Side-chain substitutions in a minibinder against a helix-turn-helix protein

The target is a helix-turn-helix domain-containing protein from Gammaproteobacteria: TYSISDGAKNFFQDIATMVEKDAIPQTLLAIWGQSILSEGWTTIPNVLIRSQSLLNISNSELVLLMHLISFIHHPLSQVYPSINLLAERMNQDRRTIQRTMKRLEDKELVRKRIRSKGSKDIGLTNTYDVDPLMRKLISLQLSKRIGSEQITSPH

The starting design is an 87-residue minibinder: GLELMQRIEISMKKNPELAEEAMRRFRAFAREWAAENKANGADVEMELDDDGEPTAVYARDEDEAVLLVMEIKGDYLILNLYEENLQ

Computed backbone of the complex, before any changes:
Amino acid sequence: TYSISDGAKNFFQDIATMVEKDAIPQTLLAIWGQSILSEGWTTIPNVLIRSQSLLNISNSELVLLMHLISFIHHPLSQVYPSINLLAERMNQDRRTIQRTMKRLEDKELVRKRIRSKGSKDIGLTNTYDVDPLMRKLISLQLSKRIGSEQITSPH
Amino acid sequence: GLELMQRIEISMKKNPELAEEAMRRFRAFAREWAAENKANGADVEMELDDDGEPTAVYARDEDEAVLLVMEIKGDYLILNLYEENLQ
């Protein structure tokens, strides 16, 4: 049965699919198969996963970051999910997502999008990006490279 | 009220062919979606630009309301999806 919402959501998915250009790597096809990967995939660098404790990221914060990152892996479009969309996808109320996002912002792992002067978009100020996370991960990798060059063995 | 569910931004400077295709698809979808929902008994409204092309389309029935908006801000084509659950 057709619904008003389903038609509109399908259209937005069609636009998102139109902008996806990456070929599926053979190793991913071997692991997951074409069917699972048909709606795309998200690349999460190991440094994020392995640095959860060092970055003081809780489990709920990591999950939210993964959802945010899943919208960035479309290089031909800049998709910014709202708090409302994230709440729907994570099956959590909006206030919980807002609180988690606030903690990430306080830790300088996400940045609130700033409305352009004169913008009248409803709800635009409730979107975030992960630029600060990316900069911290780069910094961590630089630290590890410097430490590795000193040829020390912790014991 | 209506709440933003998803936003897509496409750079017209970096991706002019993609932005043009997205505009074409939005305009075709807006007309077809509006007609289908009106035939199904929904309240439907559409906004047009100076050339008569759709820029926003709204549909509402007893269960939900949905608004789609396409606009150009600076060098970007912007698509917004808004929803309200009326259950």
């Amino acid at each position: 049965t057709y619904s008003i919402s389903d038609g509109a959501k399908n259209f937005f998915q069609d636009i998102a699919t139109m902008v996806e250009k990456d070929a599926i790597p053979q190793t991913l096809l071997a692991i997951w198969g074409q069917s699972i990967l048909s709606e795309g995939w998200t690349t999460i660098p190991n440094v994020l996963i392995r640095s959860q404790s060092l970055l003081n990221i809780s489990n709920s914060e990591l999950v939210l970051l993964m959802h945010l990152i899943s919208f960035i892996h479309h290089p031909l479009s800049q998709v910014y999910p709202s708090i409302n969309l994230l709440a729907e996808r994570m099956n959590q109320d909006r206030r919980t997502i807002q609180r988690t996002m606030k903690r990430l912002e306080d830790k300088e792992l996400v940045r609130k999008r700033i409305r352009s002067k004169g913008s009248k978009d409803i709800g635009l100020t409730n979107t975030y990006d992960v630029d600060p996370l990316m900069r911290k991960l780069i910094s961590l990798q630089l630290s590890k490279r410097i430490g590795s060059e000193q040829i020390t063995s912790p014991h | 009220g209506l709440e933003l569910m998803q936003r897509i931004e496409i750079s017209m400077k970096k991706n002019p062919e993609l932005a043009e295709e997205a505009m074409r698809r939005f305009r075709a979808f807006a007309r077809e979606w509006a007609a289908e929902n009106k035939a199904n008994g929904a309240d439907v409204e559409m906004e047009l630009d100076d050339d008569g092309e759709p820029t926003a389309v709204y549909a509402r029935d007893e269960d939900e309301a949905v608004l789609l908006v396409m606009e150009i801000k600076g060098d970007y084509l912007i698509l917004n999806l808004y929803e309200e659950n009326l259950q």

The starting site is a mostly hydrophobic helical surface, including target Ile4, Ala8, Phe11, Phe12, Ile15 and Met18, against which the binder lays its first helix and several strands. All structures and outcomes here come from computational prediction, not laboratory measurement. Each variant is built from the best design so far, and only improvements carry forward.

1. Might p.Arg25Met be expected to weaken binding? No; binding should be similar. Both side chains reach from the binder's helix to target Ile15 and Met18, suggesting that methionine can stand in for arginine's hydrocarbon stem.

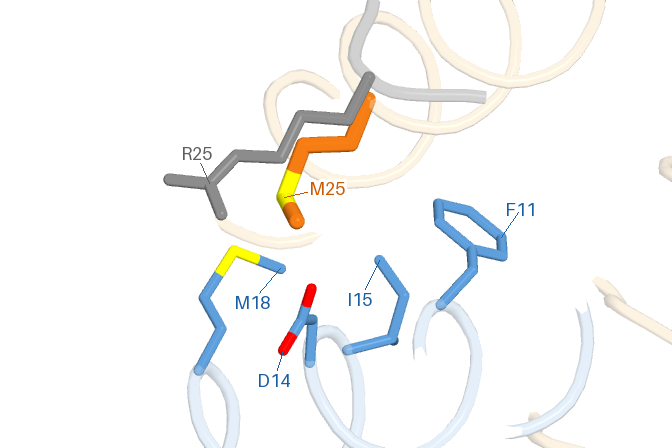
Binder p.Arg25Met, old side chain gray and new orange, beside target Phe11, Asp14, Ile15 and Met18 in blue. Only one of the repeated predictions is pictured each time, with dashes for its possible hydrogen bonds; only those that persist from model to model count as bonds in the text.

2. Does p.Leu18His with p.Glu21Phe retain, exceed or fall short of the starting design's binding? It is predicted to fall short. Both original helix residues touch target Met18, and binder Leu18 also meets target Val19. The variant cannot be placed reliably, so contacts do not explain the loss.

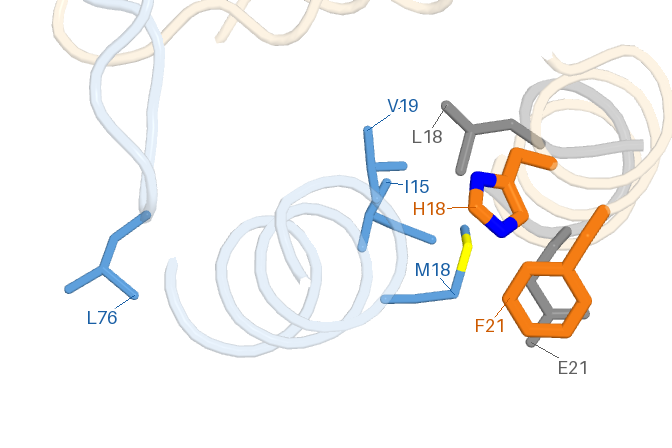
Binder p.Leu18His and p.Glu21Phe with target Ile15, Met18, Val19 and Leu76.

3. Does p.Gly1Ser gain or lose affinity? Neither; predicted affinity is conserved. The binder's first residue makes no lasting target contact in either form, and contacts appearing along its first strand bring no evident benefit.

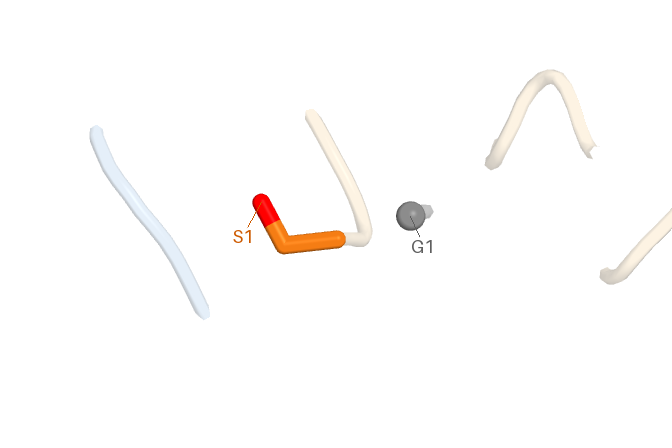
Binder p.Gly1Ser, with no target residue close enough to draw.

4. Would p.Leu2His, p.Leu4Ile, p.Phe29Leu and p.Leu81Phe together compromise the binder's hold? Yes, the predicted loss is large, and no dependable complex emerges. Binder positions 2 and 4 start without steady contacts, whereas helix residue Phe29 covers target Gly7, Ala8 and Phe11, and strand residue Leu81 meets target Lys9 and Phe12. Disturbing that packing is a plausible cause, though no substitution is isolated.

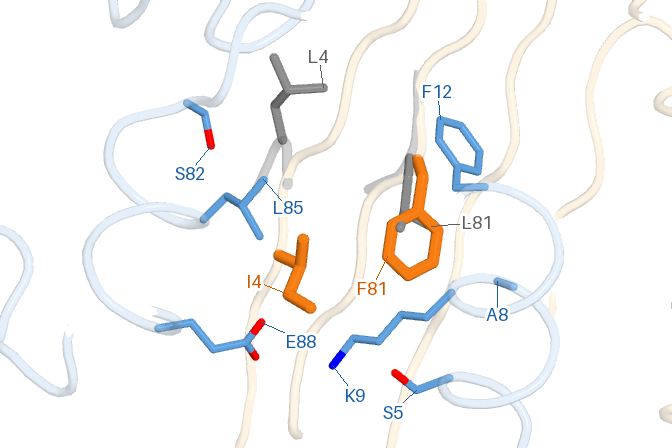
Binder p.Leu81Phe and p.Leu4Ile, overlaid on the earlier pose, with target Lys9, Phe12, Ser82 and Leu85.

5. Might the p.Lys73Glu variant bind more poorly? No; it should bind about as well. This fourth-strand position, previously without a steady partner, forms a salt bridge with target Arg115. The cost of drawing charges away from water may offset the attraction.

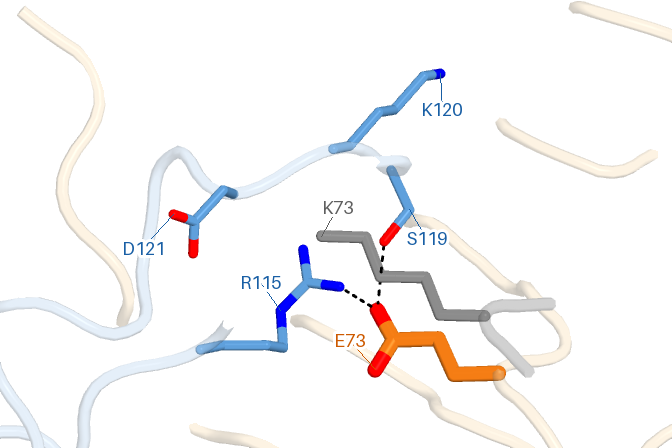
Binder p.Lys73Glu with target Arg115, Ser119, Lys120 and Asp121.

6. Does combining p.Met5Asn, p.Gln6Phe, p.Asp61Asn and p.Leu81Trp preserve, improve or reduce binding? Predicted binding is preserved. In the binder's strands, Phe6 adds target Phe71 and Val79 to its Phe12 contact, Trp81 adds target Ala8, Asn5 grazes target Tyr80, and Asn61 stays against target Ile4. Losing the salt bridge from binder Glu83 to target Lys9 may cancel the extra packing.

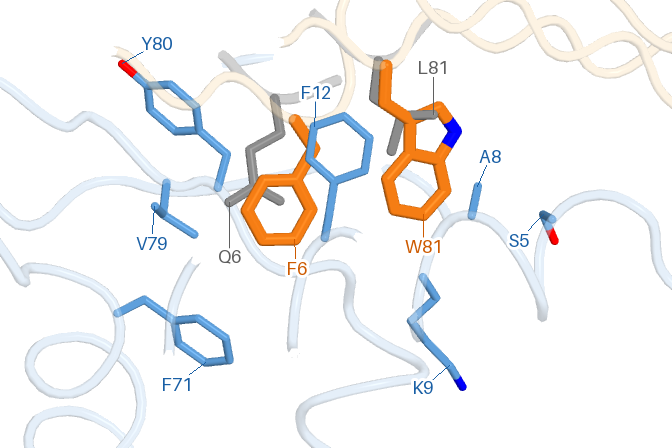
Binder p.Gln6Phe and p.Leu81Trp, with the old binder overlaid on the new pose, beside target Ala8, Lys9, Phe12, Phe71 and Val79.

7. Does p.Leu18Ile with p.Asp61Arg raise or lower affinity? Neither, by prediction. Binder Ile18 keeps target Val19 but gives up Met18, while position 61 rests against target Ile4 despite its reversed charge. Both positions appear tolerant, and the starting design remains the best design so far.

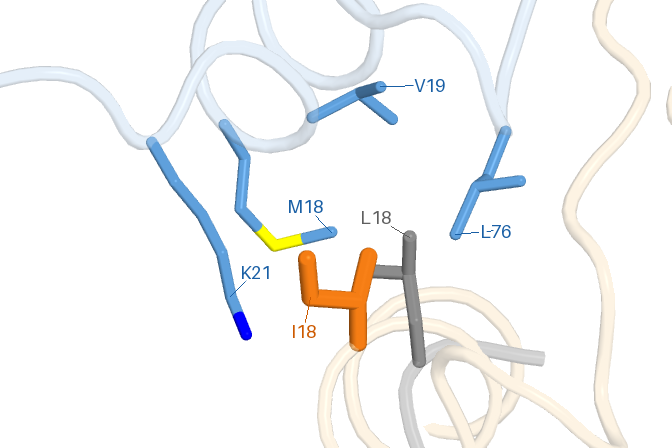
Binder p.Leu18Ile with target Met18, Val19, Lys21 and Leu76.

8. Would p.Leu4Phe, p.Glu9Asp, p.Leu18Ala and p.Trp33Leu loosen the hold? Unlikely; it is predicted to tighten, and all four carry forward. The binder shifts, and its first strand engages: Phe4 makes a backbone hydrogen bond to target Ser82 and lies against Ser82, Thr125 and Thr127, while binder Asp9 pairs backbones with target Gln78. On the helix, the smaller Ala18 and Leu33 surrender most of their predecessors' contacts. Strand pairing seems to outweigh that loss, although credit belongs to the group.

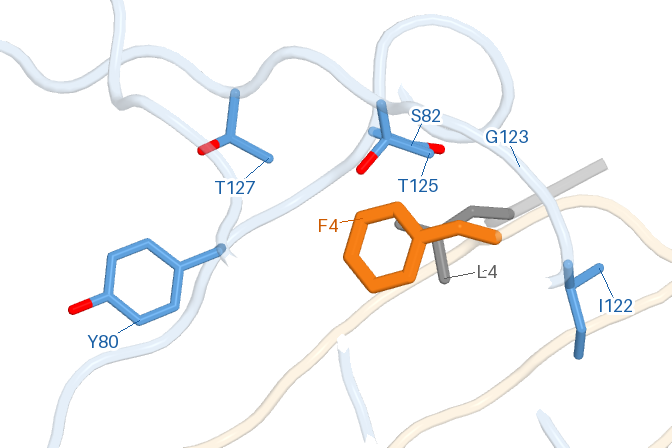
Binder p.Leu4Phe with target Tyr80, Ser82, Thr125 and Thr127.

9. Might p.Gln6Met, p.Ser11Asp and p.Arg25Met together weaken binding? No; it should improve, and all three are kept. Binder Met6 retains target Phe12, Val79 and Leu85 and adds Phe71, a nonpolar pocket that plausibly suits methionine better than glutamine. Binder Asp11 extends backbone pairing to target Leu76, and Met25 adds target Asp14. Since p.Arg25Met alone is neutral in the starting design, the strand changes are the likelier contributors.

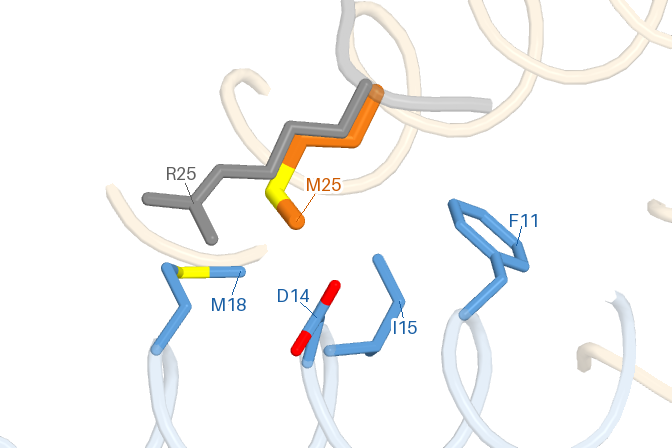
Binder p.Arg25Met with target Phe11, Asp14, Ile15 and Met18.

10. Does p.Lys14Gly with p.Tyr76Phe match, exceed or fall short of the best design so far? It exceeds it in predicted binding, so both stay. Binder loop position 14 largely withdraws from target Leu76, and binder position 76, in the fifth strand, has no steady contact either way. Binder Val66 regains target Ser5, but the contacts offer little explanation.

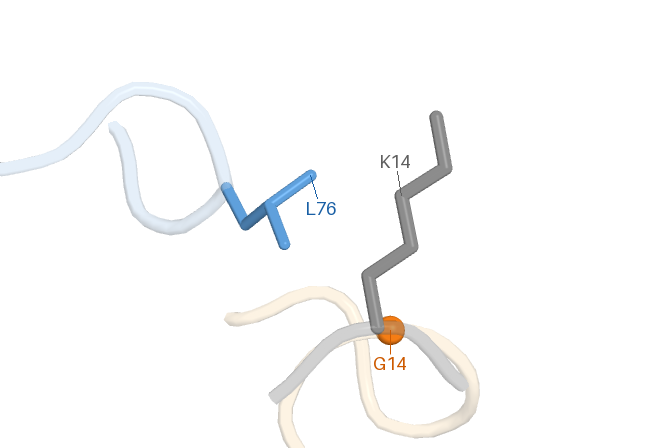
Binder p.Lys14Gly with target Leu76.

11. Does a variant with p.Met5Trp, p.Asn15Lys, p.Leu79Val and p.Tyr82Asp gain or lose affinity? It loses heavily in predicted affinity and has no reliable placement. Beforehand, binder Met5 pairs with target Ser82 and loop residue Asn15 only brushes the target. In the fifth strand, Leu79 meets target Phe12 and Ile15, and Tyr82 meets target Ile122. Crowding at position 5 or poorer hydrophobic packing at 79 or 82 could be responsible.

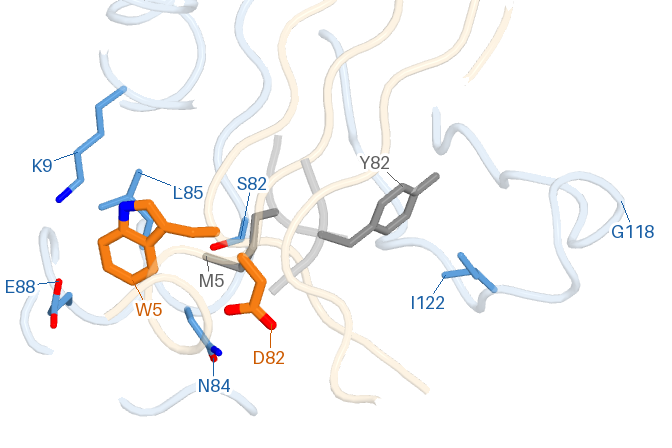
Binder p.Met5Trp and p.Tyr82Asp with target Ser82, Asn84, Leu85 and Ile122.

12. Would p.Phe4Met, p.Ala18Phe and p.Leu79His compromise the hold? Yes, a severe loss is expected. The binder shifts: Met4 trades target Thr125 and Thr127 for Leu124, His79 trades target Ile15 for Ala8, and Met6 loses target Phe12. Binder Phe18 gains packing against target Ile15, Met18, Val19 and Leu76, but its bulk may displace the binder, and polar histidine may suit the hydrophobic surface poorly.

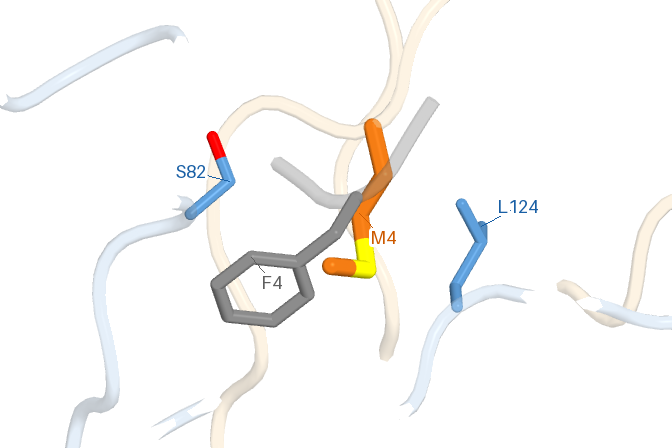
Binder p.Phe4Met, with the old binder overlaid on the new pose, beside target Ser82 and Leu124.

13. Might the p.Arg27Gln variant bind more poorly? No; similar binding is expected. Neither side chain at this helix position steadily engages the target, and a new hydrogen bond from binder Asn37 to target Tyr2 makes no apparent difference.

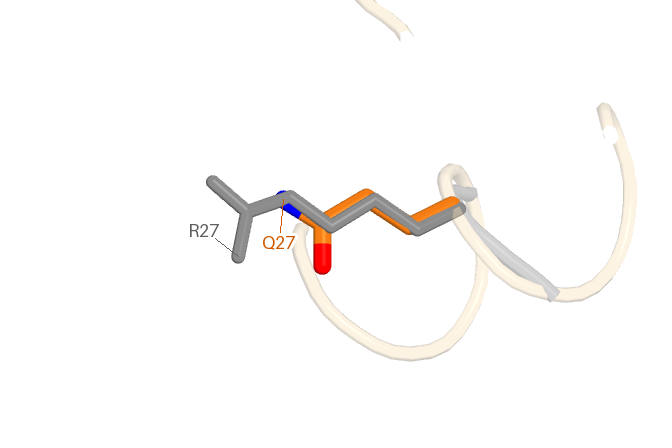
Binder p.Arg27Gln, with no target residue near enough to show.

14. Does p.Ile10Val with p.Tyr82Thr retain, exceed or fall short of the binding of the best design so far? It is predicted to fall far short, with no convincing bound arrangement. In the binder's first strand, Ile10 only skims target Ile15, Val19, Leu76 and Ser77, while binder Tyr82 rests on target Ile122. A second large loss involving Tyr82 suggests its ring matters, though it is not changed alone.

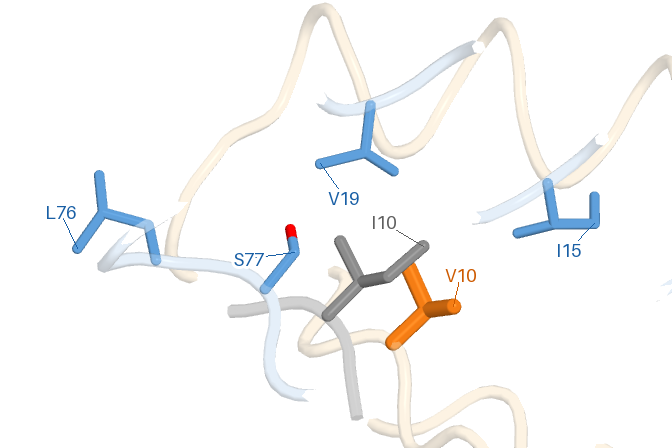
Binder p.Ile10Val, overlaid on the earlier pose, with target Ile15, Val19, Leu76 and Ser77.

15. Does p.Arg7Phe with p.Phe26Met gain or lose affinity? It loses predicted affinity. First-strand Phe7 keeps the backbone pairing with target Tyr80 and removes a positive charge beside target Arg115, which looks helpful. Helix residue Met26 still meets target Phe11. However, binder Met6, Ala22 and Met25 lose target Phe71, Ile15 and Phe11 respectively, so looser neighbouring packing may be the cause.

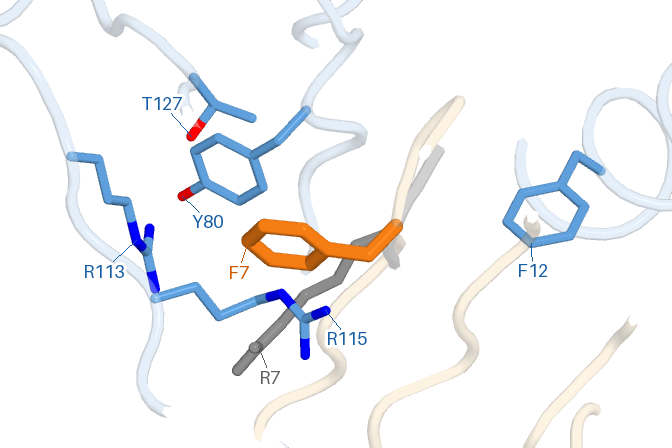
Binder p.Arg7Phe with target Tyr80, Arg113 and Arg115.

16. Would p.Lys73Asp compromise the hold? Unlikely; the modelled hold tightens, and the substitution stays. Neither residue makes steady target contact, but nearby binder Glu71 gains a hydrogen bond to the backbone of target Ser119. Negative charge may suit this lysine-bearing target loop. Yet glutamate here brings no gain in the starting design, so side-chain length or the shifted pose may also matter.

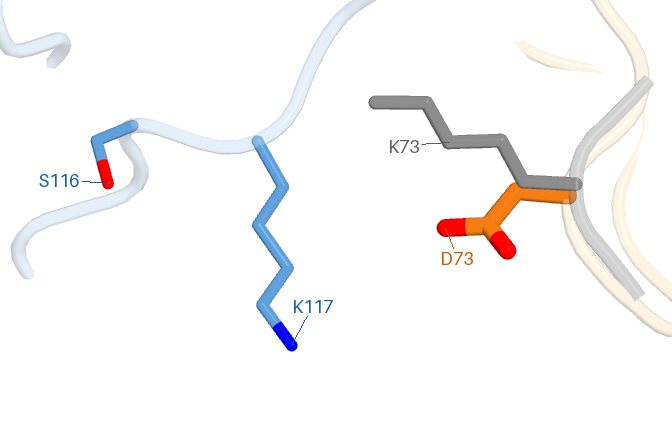
Binder p.Lys73Asp with target Ser116 and Lys117.

17. Might p.Met6Phe, p.Arg7His, p.Ile8Met and p.Leu33Phe together weaken binding? Yes, much poorer binding is expected. Binder Phe6 keeps the same partners, His7 exchanges target Arg115 for Ser116, and Phe33 reaches target Ile4. First-strand Met8 gains target Ala16 but loses Phe12, while the binder's helix loses contacts with target Ala8 and Phe11. Disturbed central packing is plausible, but no single substitution can be blamed.

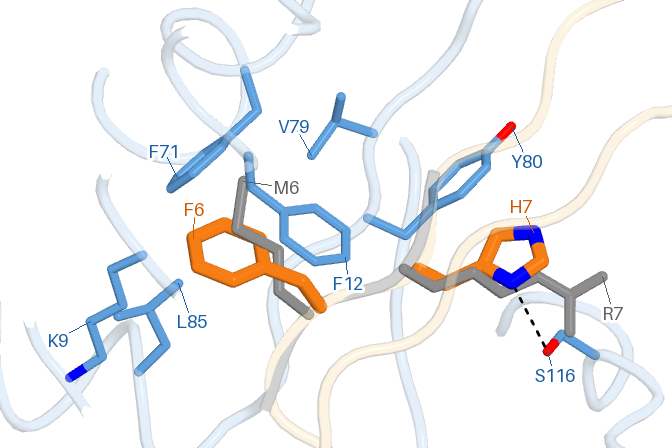
Binder p.Met6Phe and p.Arg7His with target Phe12, Phe71, Val79, Tyr80 and Ser116.

The overall best is variant 16, which also carries the substitutions of variants 8, 9 and 10 and is predicted to bind far better than the start, with a confidently modelled interface: GLEFMMRIDIDMKGNPEAAEEAMRMFRAFARELAAENKANGADVEMELDDDGEPTAVYARDEDEAVLLVMEIDGDFLILNLYEENLQ

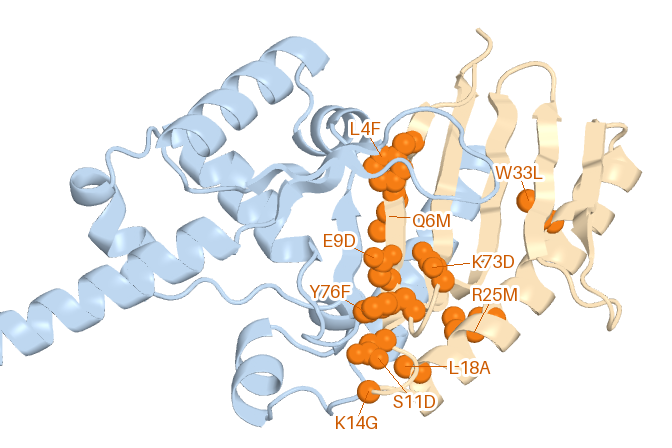
The final complex, target pale blue and binder pale orange, with side chains that differ from the start as orange spheres.

The predictions favor a binder whose first strand pairs with the target's backbone, joining binder positions 5, 7, 9 and 11 to target Ser82, Tyr80, Gln78 and Leu76, with an aromatic residue at binder position 4. They also favor hydrophobic cover for the target's helix: binder Met6, Ile8, Leu68, Leu79 and Leu81 around target Phe12, and binder Met25, Phe26 and Phe29 around target Phe11. At the edges, binder Glu47 and Glu83 pair with target Lys120 and Lys9, and aspartate is favored at binder position 73, the only gain traced to a single substitution.

The predictions disfavor smaller or polar replacements for binder Leu79 and Tyr82, rings in place of Arg7, and loss of the rings at 26 and 29, although each warning rests on combined substitutions. They give little reward for extra contacts that come at the expense of packing around target Phe11 and Phe12.